Interviewer: The target is UPF0235 protein ENQ61_08520, with the sequence: MPPNRQFKITDARSGAAITVRVVPQSMRTEVAGLQEGLLKIRLVAPAVDLPDANQELVQFLASKLHIEAEAIEIVAGTNGRDKIVSIEGMTTAQVEQILLADAVE

The starting minibinder is: SNNDLFDYALVESFSPELLALAVYLFSQDIENIIRRLEERGIVDPEIERLIEEARRLEEEFYRAEREGDPEAIEIEKRLIRAMIRVIRRFKALQ

Co-folded model of the target and the binder:
Amino acid sequence: MPPNRQFKITDARSGAAITVRVVPQSMRTEVAGLQEGLLKIRLVAPAVDLPDANQELVQFLASKLHIEAEAIEIVAGTNGRDKIVSIEGMTTAQVEQILLADAVE
Amino acid sequence: SNNDLFDYALVESFSPELLALAVYLFSQDIENIIRRLEERGIVDPEIERLIEEARRLEEEFYRAEREGDPEAIEIEKRLIRAMIRVIRRFKALQ
């Protein structure tokens, strides 16, 4: 549905989607840059398919973006390395700008 | 509803690369959901309806892509939203 004037006026509904590639068993939780168009994020968790890994990812993003964890949802790839994450209240450009500002290669 | 408006805005923001990845990842998630429903003996007419809708849109999307239909990307977006509804319904059944 194309946006109309009502939706633009209420931009509080803006949201972002990012694609994340998780690298488990890392020394620390951090953004590691882009890999093949996916935002690479290192996690301490031992495996990508564990609830602990997803919780770590969500908490890391909430902290980095200065938003509530409830605004973040893993919408696809729950059990996989590659995940789509939705974020309420921010645009994709805003999210990428913040996350890539201090990215470590 | 609020969820429908959010899903629409979210999917409209997807880049072409993300749309393709989304179809792949959501399809895998839905296959896992179907397996888990069978394993747990869950019978829910609403999730069955949503899965069938997603399957119908998937066929329509791949046909549109094969034929070079200019509507293919809009069908892809509808497919992704339908798959999100399956996933959300499954979470509600947990």
């Amino acid at each position: 549905m194309p946006p109309n004037r009502q939706f633009k006026i209420t931009d509080a509904r803006s949201g972002a989607a990012i694609t994340v590639r998780v690298v488990p068993q890392s020394m620390r939780t951090e953004v590691a840059g882009l890999q093949e168009g996916l935002l690479k994020i290192r996690l301490v968790a031992p495996a990508v398919d564990l609830p602990d890994a997803n919780q770590e990812l969500v908490q890391f993003l909430a902290s980095k973006l200065h938003i509530e964890a409830e605004a973040i949802e893993i919408v696809a790839g729950t059990n996989g390395r590659d995940k789509i994450v939705s974020i309420e209240g921010m645009t994709t450009a805003q999210v990428e700008q913040i996350l890539l500002a201090d990215a470590v290669e | 509803s609020n969820n429908d408006l959010f899903d629409y805005a979210l999917v409209e923001s997807f880049s072409p690369e993300l749309l393709a990845l989304a179809v792949y990842l959501f399809s895998q998630d839905i296959e896992n959901i179907i397996r888990r429903l069978e394993e747990r003996g869950i019978v829910d007419p609403e999730i069955e309806r949503l899965i069938e809708e997603a399957r119908r849109l998937e066929e329509e999307f791949y046909r549109a892509e094969r034929e070079g239909d200019p509507e293919a990307i809009e069908i892809e977006k509808r497919l992704i939203r339908a798959m999100i509804r399956v996933i959300r319904r499954f979470k509600a059944l947990q």

Designer: The structures and outcomes that follow are computed predictions, plausible but unverified by measurement.

Interviewer: Binder Ala9 grazes target Arg13, and binder Leu21 rests against target Thr19. Is binding increased, decreased or unchanged by A9W/L21P?

Designer: Decreased, the model predicts, so the starting design remains our baseline. The variant finds no reliable placement on the target. Proline probably disrupts helix 2, though the bulky tryptophan may contribute.

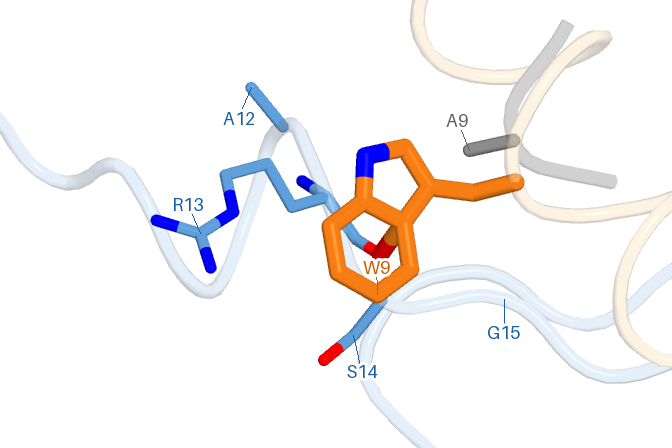
A9W beside target Arg13 and Ser14, with the old side chain gray, the new one orange and target residues blue. The close-ups each come from a single predicted structure, whose polar contacts are dashed; the text goes by what most predictions agree on, which may be fewer bonds.

Interviewer: Binder Leu5, in helix 1, also brushes target Arg13. Would L5E bind less well than the baseline?

Designer: No, it is expected to bind about as well, and the baseline stands. Glutamate forms a salt bridge with Arg13, perhaps too exposed to water to add much.

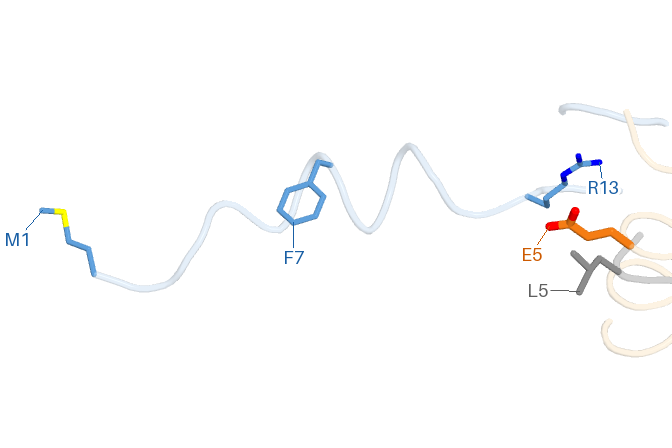
L5E with target Met1, Phe7 and Arg13.

Interviewer: Binder Leu21 lies against target Thr19, while binder Ile87 in helix 4 just reaches target Val75. In which direction does L21Y/I87K push binding?

Designer: Upward in the prediction, making this the baseline. Tyr21 keeps the Thr19 contact and also packs against and hydrogen-bonds to target Asp82. Lys87 hydrogen-bonds to the target's Val75 backbone and Thr78. The binder shifts, bringing its Phe6 against target Gly15 and breaking its Lys91 salt bridge to target Glu73. The new hydrogen bonds plausibly help, but neither substitution can be credited alone.

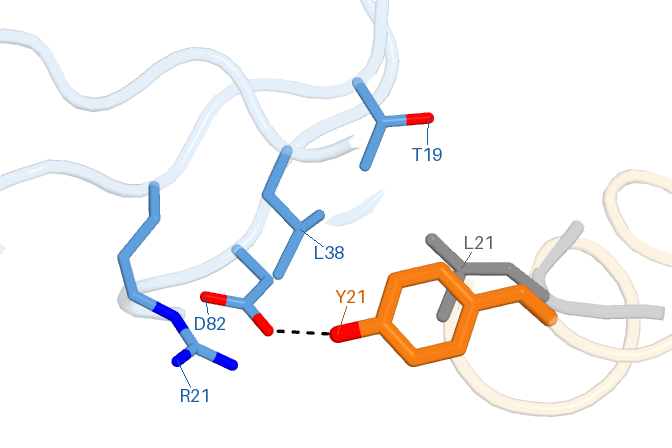
L21Y with target Thr19, Arg21 and Asp82.

Interviewer: Binder Phe6, in helix 1, sits against target Gly15 and Glu88. What is the consequence of F6K?

Designer: Enhanced predicted binding, and it carries forward. Lys6 makes a salt bridge with Glu88, an acidic loop residue that probably suits a positive partner better than an aromatic ring. The binder shifts again, and its Leu10 trades target Ala17 for Val75.

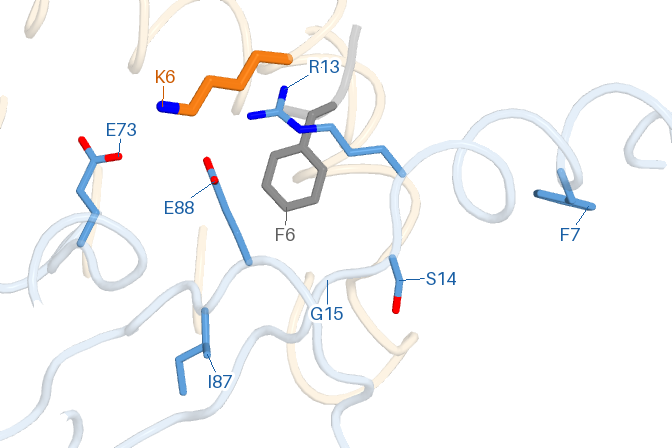
F6K with target Ser14, Gly15 and Glu88.

Interviewer: So binder Lys6 pairs with target Glu88, and binder Leu10 touches target Val75. What's the verdict on K6R/L10A?

Designer: Strongly unfavourable, with much weaker predicted binding. No dependable bound arrangement emerges. Arginine preserves the charge, so I suspect the loss of leucine's hydrophobic bulk, but this pair cannot separate the effects.

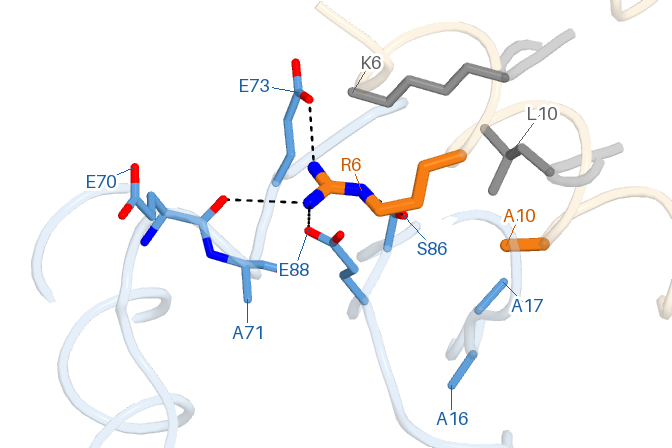
K6R/L10A with target Ala17, Ser86 and Glu88.

Interviewer: In this baseline, binder Lys87 only skims target Val75, Ala76 and Thr78. Does K87L make a better or a worse binder?

Designer: A far worse binder, by prediction, so lysine stays. Leucine just brushes Val75, and such light contacts don't explain the size of the drop. One possibility is that the site needs lysine's amino group, which can donate the hydrogen bonds seen earlier.

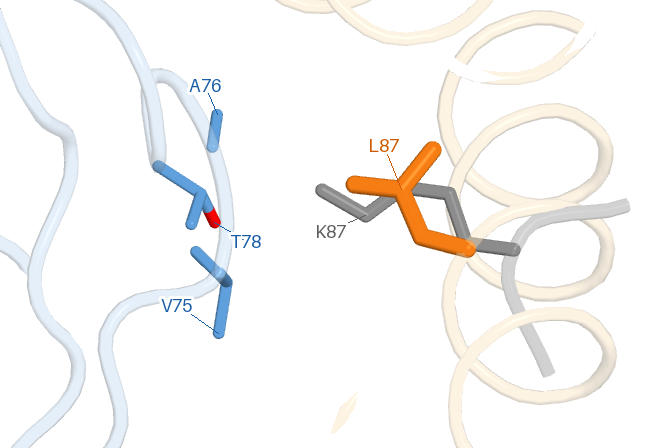
K87L with target Val75, Ala76 and Thr78.

Interviewer: Binder Phe26, in helix 2, covers target Val75 and Ala76. How would you classify the effect of F26E?

Designer: Sharply decreased binding in the model. Glutamate retains Ala76 and hydrogen-bonds to the target's Gly77 backbone, but loses Val75. The binder moves, placing its Asp7 near the similarly charged target Glu73. That repulsion, together with putting a charge on a hydrophobic strand, probably outweighs the hydrogen bond.

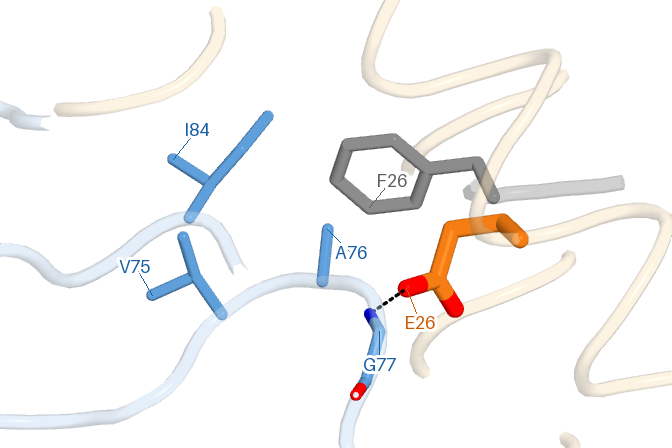
F26E with target Val75, Ala76 and Gly77.

Interviewer: Phe26 thus stays on target Val75 and Ala76, with its neighbour Leu25 against target Asp82 and Ile84. Would L25F/F26T bind less well than the baseline?

Designer: Yes, far less well, according to the prediction. The binder cannot be placed with confidence. Enlarging one side chain while shrinking the next may spoil the fit, and threonine is also a poor helix former.

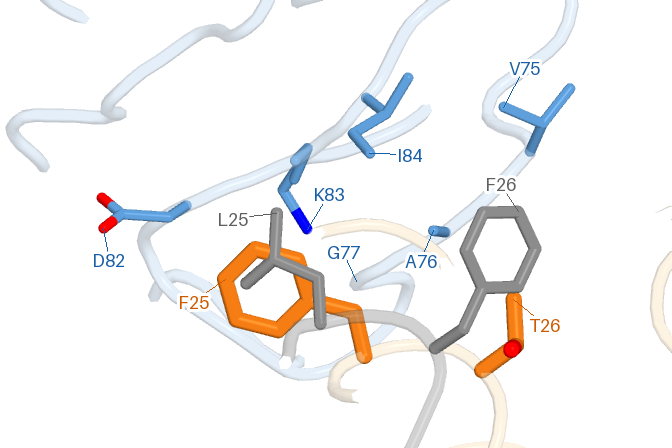
L25F/F26T with target Val75, Ala76, Asp82 and Ile84.

Interviewer: Binder Tyr21 touches target Thr19 and hydrogen-bonds to Asp82, while binder Leu25 meets target Asp82 and Ile84. Which way does Y21D/L25H move binding?

Designer: Steeply downward, as computed, with no trustworthy complex to inspect. Aspartate might repel Asp82, and histidine may be too polar for the target's Ile84. The baseline is unchanged.

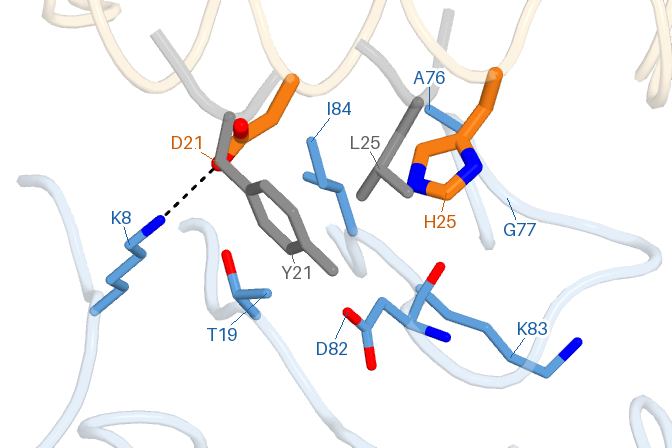
Y21D/L25H with target Thr19, Asp82 and Ile84.

Interviewer: Binder Ala9 currently has no consistent partner on the target. How would you sum up A9D?

Designer: Essentially unaltered predicted binding, so alanine stays. Aspartate grazes target Ala12, and binder Leu25 picks up target Lys83. Position 9 probably lies at the rim, where a charge can stay hydrated.

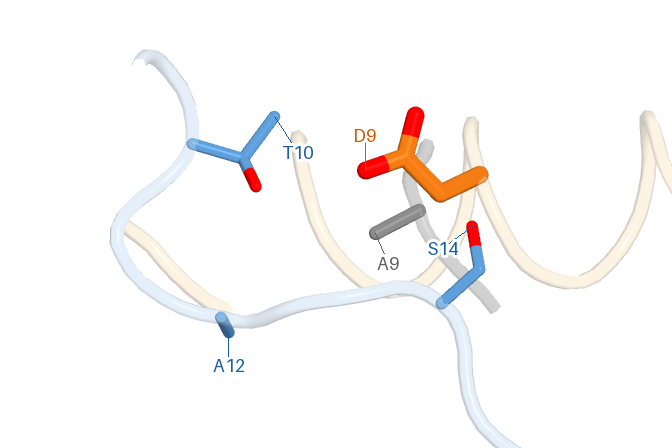
A9D with target Thr10, Ala12 and Ser14.

Interviewer: In helix 2, Tyr21 contacts target Thr19 and Asp82, and Phe26 contacts target Val75 and Ala76. What's the verdict on Y21L/F26L?

Designer: Very favourable: predicted binding improves greatly, and this becomes the baseline. Leu21, the starting residue again, gives up the Asp82 hydrogen bond and settles against target Ile84, while Leu26 rests on Ala76. In helix 1, Lys6 adds packing against target Glu88, Ala9 meets target Ser14, and Leu10 moves from target Val75 to Ser86. The smaller leucines may let the helix sit more snugly on the strands, though their separate contributions are unknown.

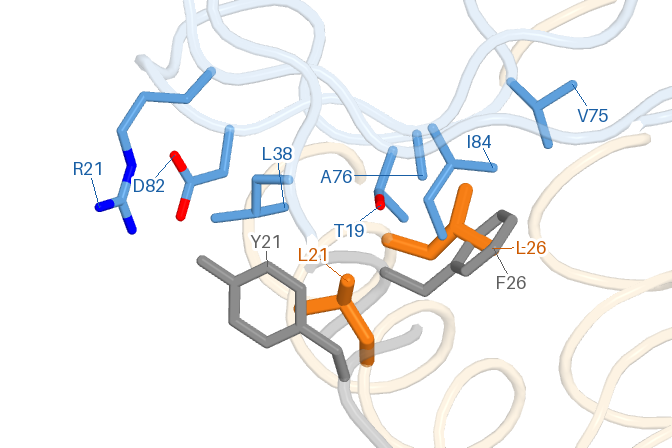
Y21L/F26L with target Thr19, Ala76, Asp82 and Ile84.

Interviewer: Binder Arg55, in helix 3, makes no lasting target contact. Is the binder better or worse with R55E?

Designer: Neither; predicted binding stays comparable, and the substitution is left behind. Glutamate doesn't engage the target either, which probably explains why reversing the charge matters so little.

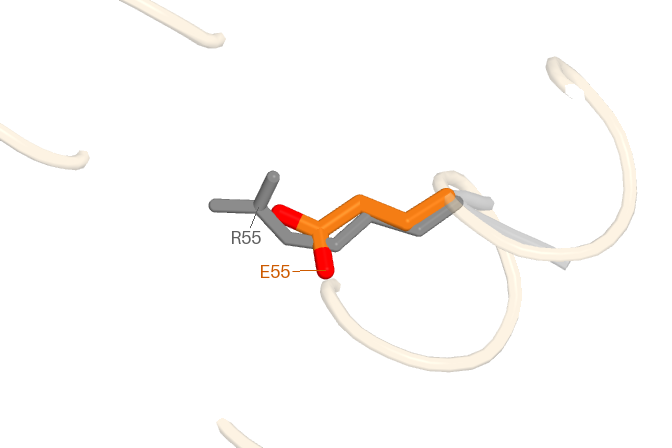
R55E, with no target residue near enough to draw.

Interviewer: Binder Asp29, in helix 2, nestles against target Gly77 and Thr78 and hydrogen-bonds to their backbone. Does D29F increase binding, decrease it or leave it unchanged?

Designer: Modelled binding is greatly decreased. Phenylalanine lies against target Thr78 and Asn79, but its ring cannot replace those bonds. Binder Lys87 also loses its hydrogen bonds to target Val75 and Thr78, despite gaining a salt bridge with Glu73. This loop appears to want a small hydrogen-bond acceptor more than extra hydrophobic surface.

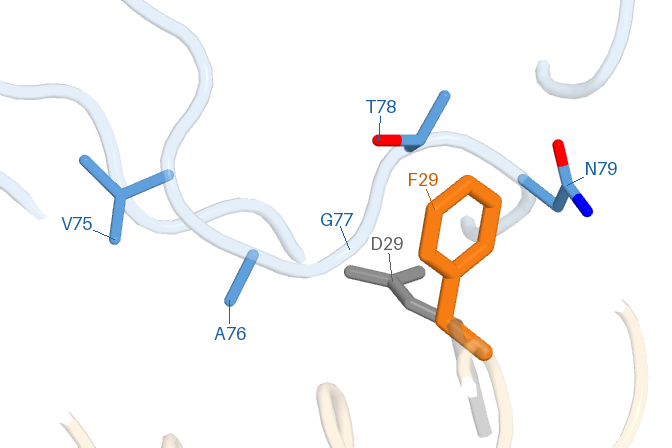
D29F with target Gly77, Thr78 and Asn79.

Interviewer: Binder Phe14, in a loop, leans on target Ala17, and binder Leu21 on target Ile84. Would F14N/L21K bind less well than the baseline?

Designer: Yes, it is predicted to bind less well. Asn14 loses steady contact. Lys21 forms a salt bridge with target Asp82 but also approaches the positive target Arg21, and binder Lys6 loses its bridge to target Glu88. Lost hydrophobic packing and charge repulsion could both contribute.

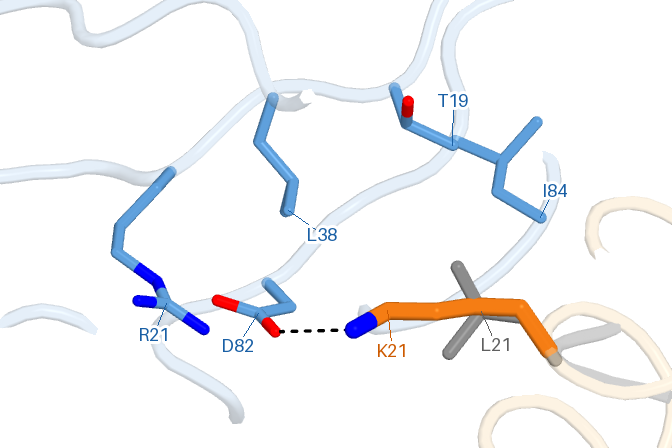
L21K with target Arg21, Asp82 and Ile84.

Interviewer: Binder Ala22 lightly touches target Ala76 and Ile84, and binder Leu25 fits among target Ala76, Asp82, Lys83 and Ile84. Where does A22V/L25F push binding?

Designer: Far downward in the prediction. The model finds no convincing way to seat the binder. Both substitutions add bulk to the same face of helix 2, so crowding is a reasonable guess.

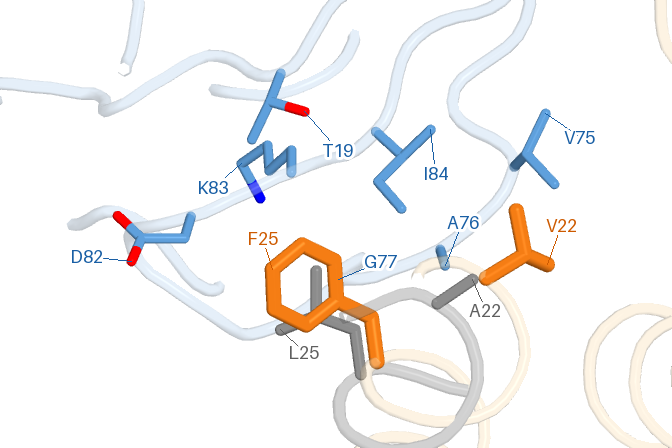
A22V/L25F with target Ala76, Asp82, Lys83 and Ile84.

Interviewer: With Leu25 back among those same target residues, what is the consequence of L25F alone?

Designer: Reduced predicted binding, though less severely. Phenylalanine keeps target Ala76, Asp82 and Ile84 but not Lys83. Binder Leu21 comes off target Ile84, and binder Ala9 off target Ser14. The ring seems too large for this spot, and the comparison suggests that Val22 adds to the harm when paired with it.

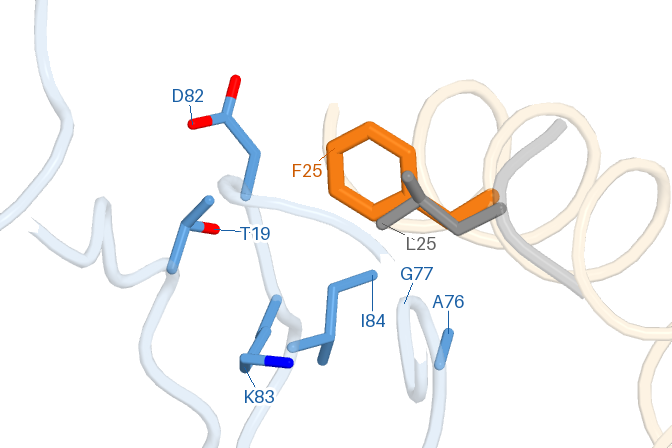
L25F with target Ala76, Asp82, Lys83 and Ile84.

Interviewer: Binder Ala9 rests on target Ser14, while binder Lys87 now hydrogen-bonds to target Thr78 and the backbone of Ile74 and Val75. What's your verdict on A9N/K87Y?

Designer: Unfavourable, with weaker binding expected. Asn9 has no steady partner, and Tyr87 lies against Thr78 without lysine's hydrogen bonds. The binder's own Ile84 also leaves target Val75. Position 87 is the likelier cause, given the earlier single substitutions at both sites, but it isn't isolated here.

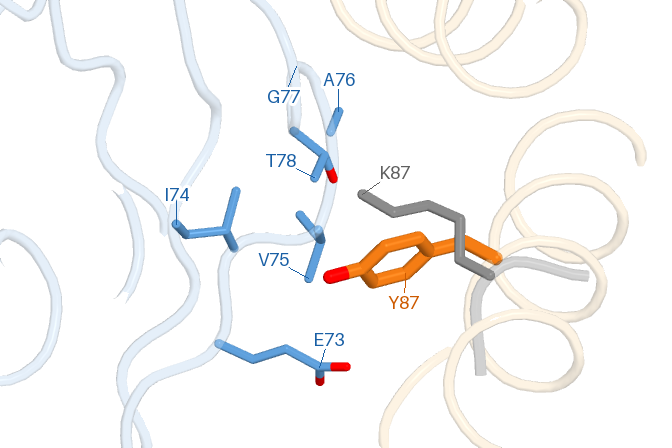
K87Y with target Ile74, Val75 and Thr78.

Interviewer: Binder Leu26 sits on target Ala76, and binder Arg88, in helix 4, forms a salt bridge with target Glu73. Does L26M/R88K give a better or a worse binder?

Designer: A worse binder, as modelled. Methionine reaches both target Val75 and Ala76, but Lys88 hardly meets Glu73. Binder Ile84 loses target Val75, and binder Lys87 loses its bond to target Ile74. The shorter lysine may be unable to hold the bridge, or methionine may unsettle nearby contacts.

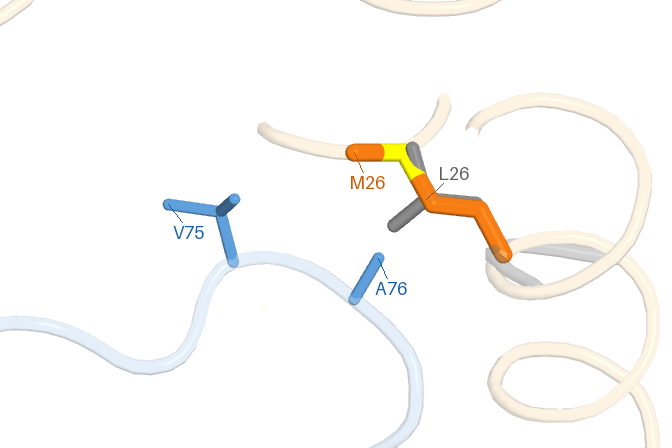
L26M with target Val75 and Ala76.

Interviewer: Which design comes out best overall?

Designer: The baseline set by Y21L/F26L, which differs from the start by F6K/F26L/I87K. It is predicted to bind far better than the starting design, with a confidently modelled interface.

Its sequence is: SNNDLKDYALVESFSPELLALAVYLLSQDIENIIRRLEERGIVDPEIERLIEEARRLEEEFYRAEREGDPEAIEIEKRLIRAMIRVKRRFKALQ

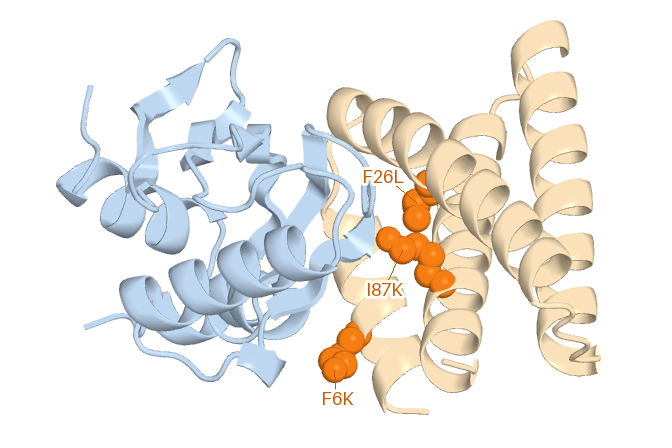
The final complex, with the target pale blue, the binder pale orange and the F6K/F26L/I87K side chains as orange spheres.

Interviewer: What does this target want from a binder?

Designer: The predictions favour a hydrophobic centre of moderate size, with binder leucines 18, 21, 25 and 26 covering the strands around target Ala76 and Ile84. Beside them, binder Leu10 meets target Ser86, binder Phe14 meets target Ala17, and binder Ile84 meets target Val75.

Around that centre, they favour specific polar partners. Binder Asp29 accepts hydrogen bonds from the backbone of target Gly77 and Thr78, binder Lys87 donates them to target Ile74, Val75 and Thr78, and binder Asn32 bonds to target Asn79. Positive side chains suit the flanking acids, with binder Lys6 at target Glu88 and binder Arg88 at target Glu73. Single substitutions give the clearest evidence for positions 6, 25, 26, 29 and 87, whereas 18, 32 and 84 are supported only by their modelled contacts.

The predictions argue against extra bulk at 25, especially together with 22, a negative charge at 26, and hydrophobic replacements at 29 or 87. Paired substitutions also cast doubt on proline or a charge at 21, and on shrinking 10 or 14. Acidic residues at 5, 9 and 55 appear tolerated but bring no predicted gain.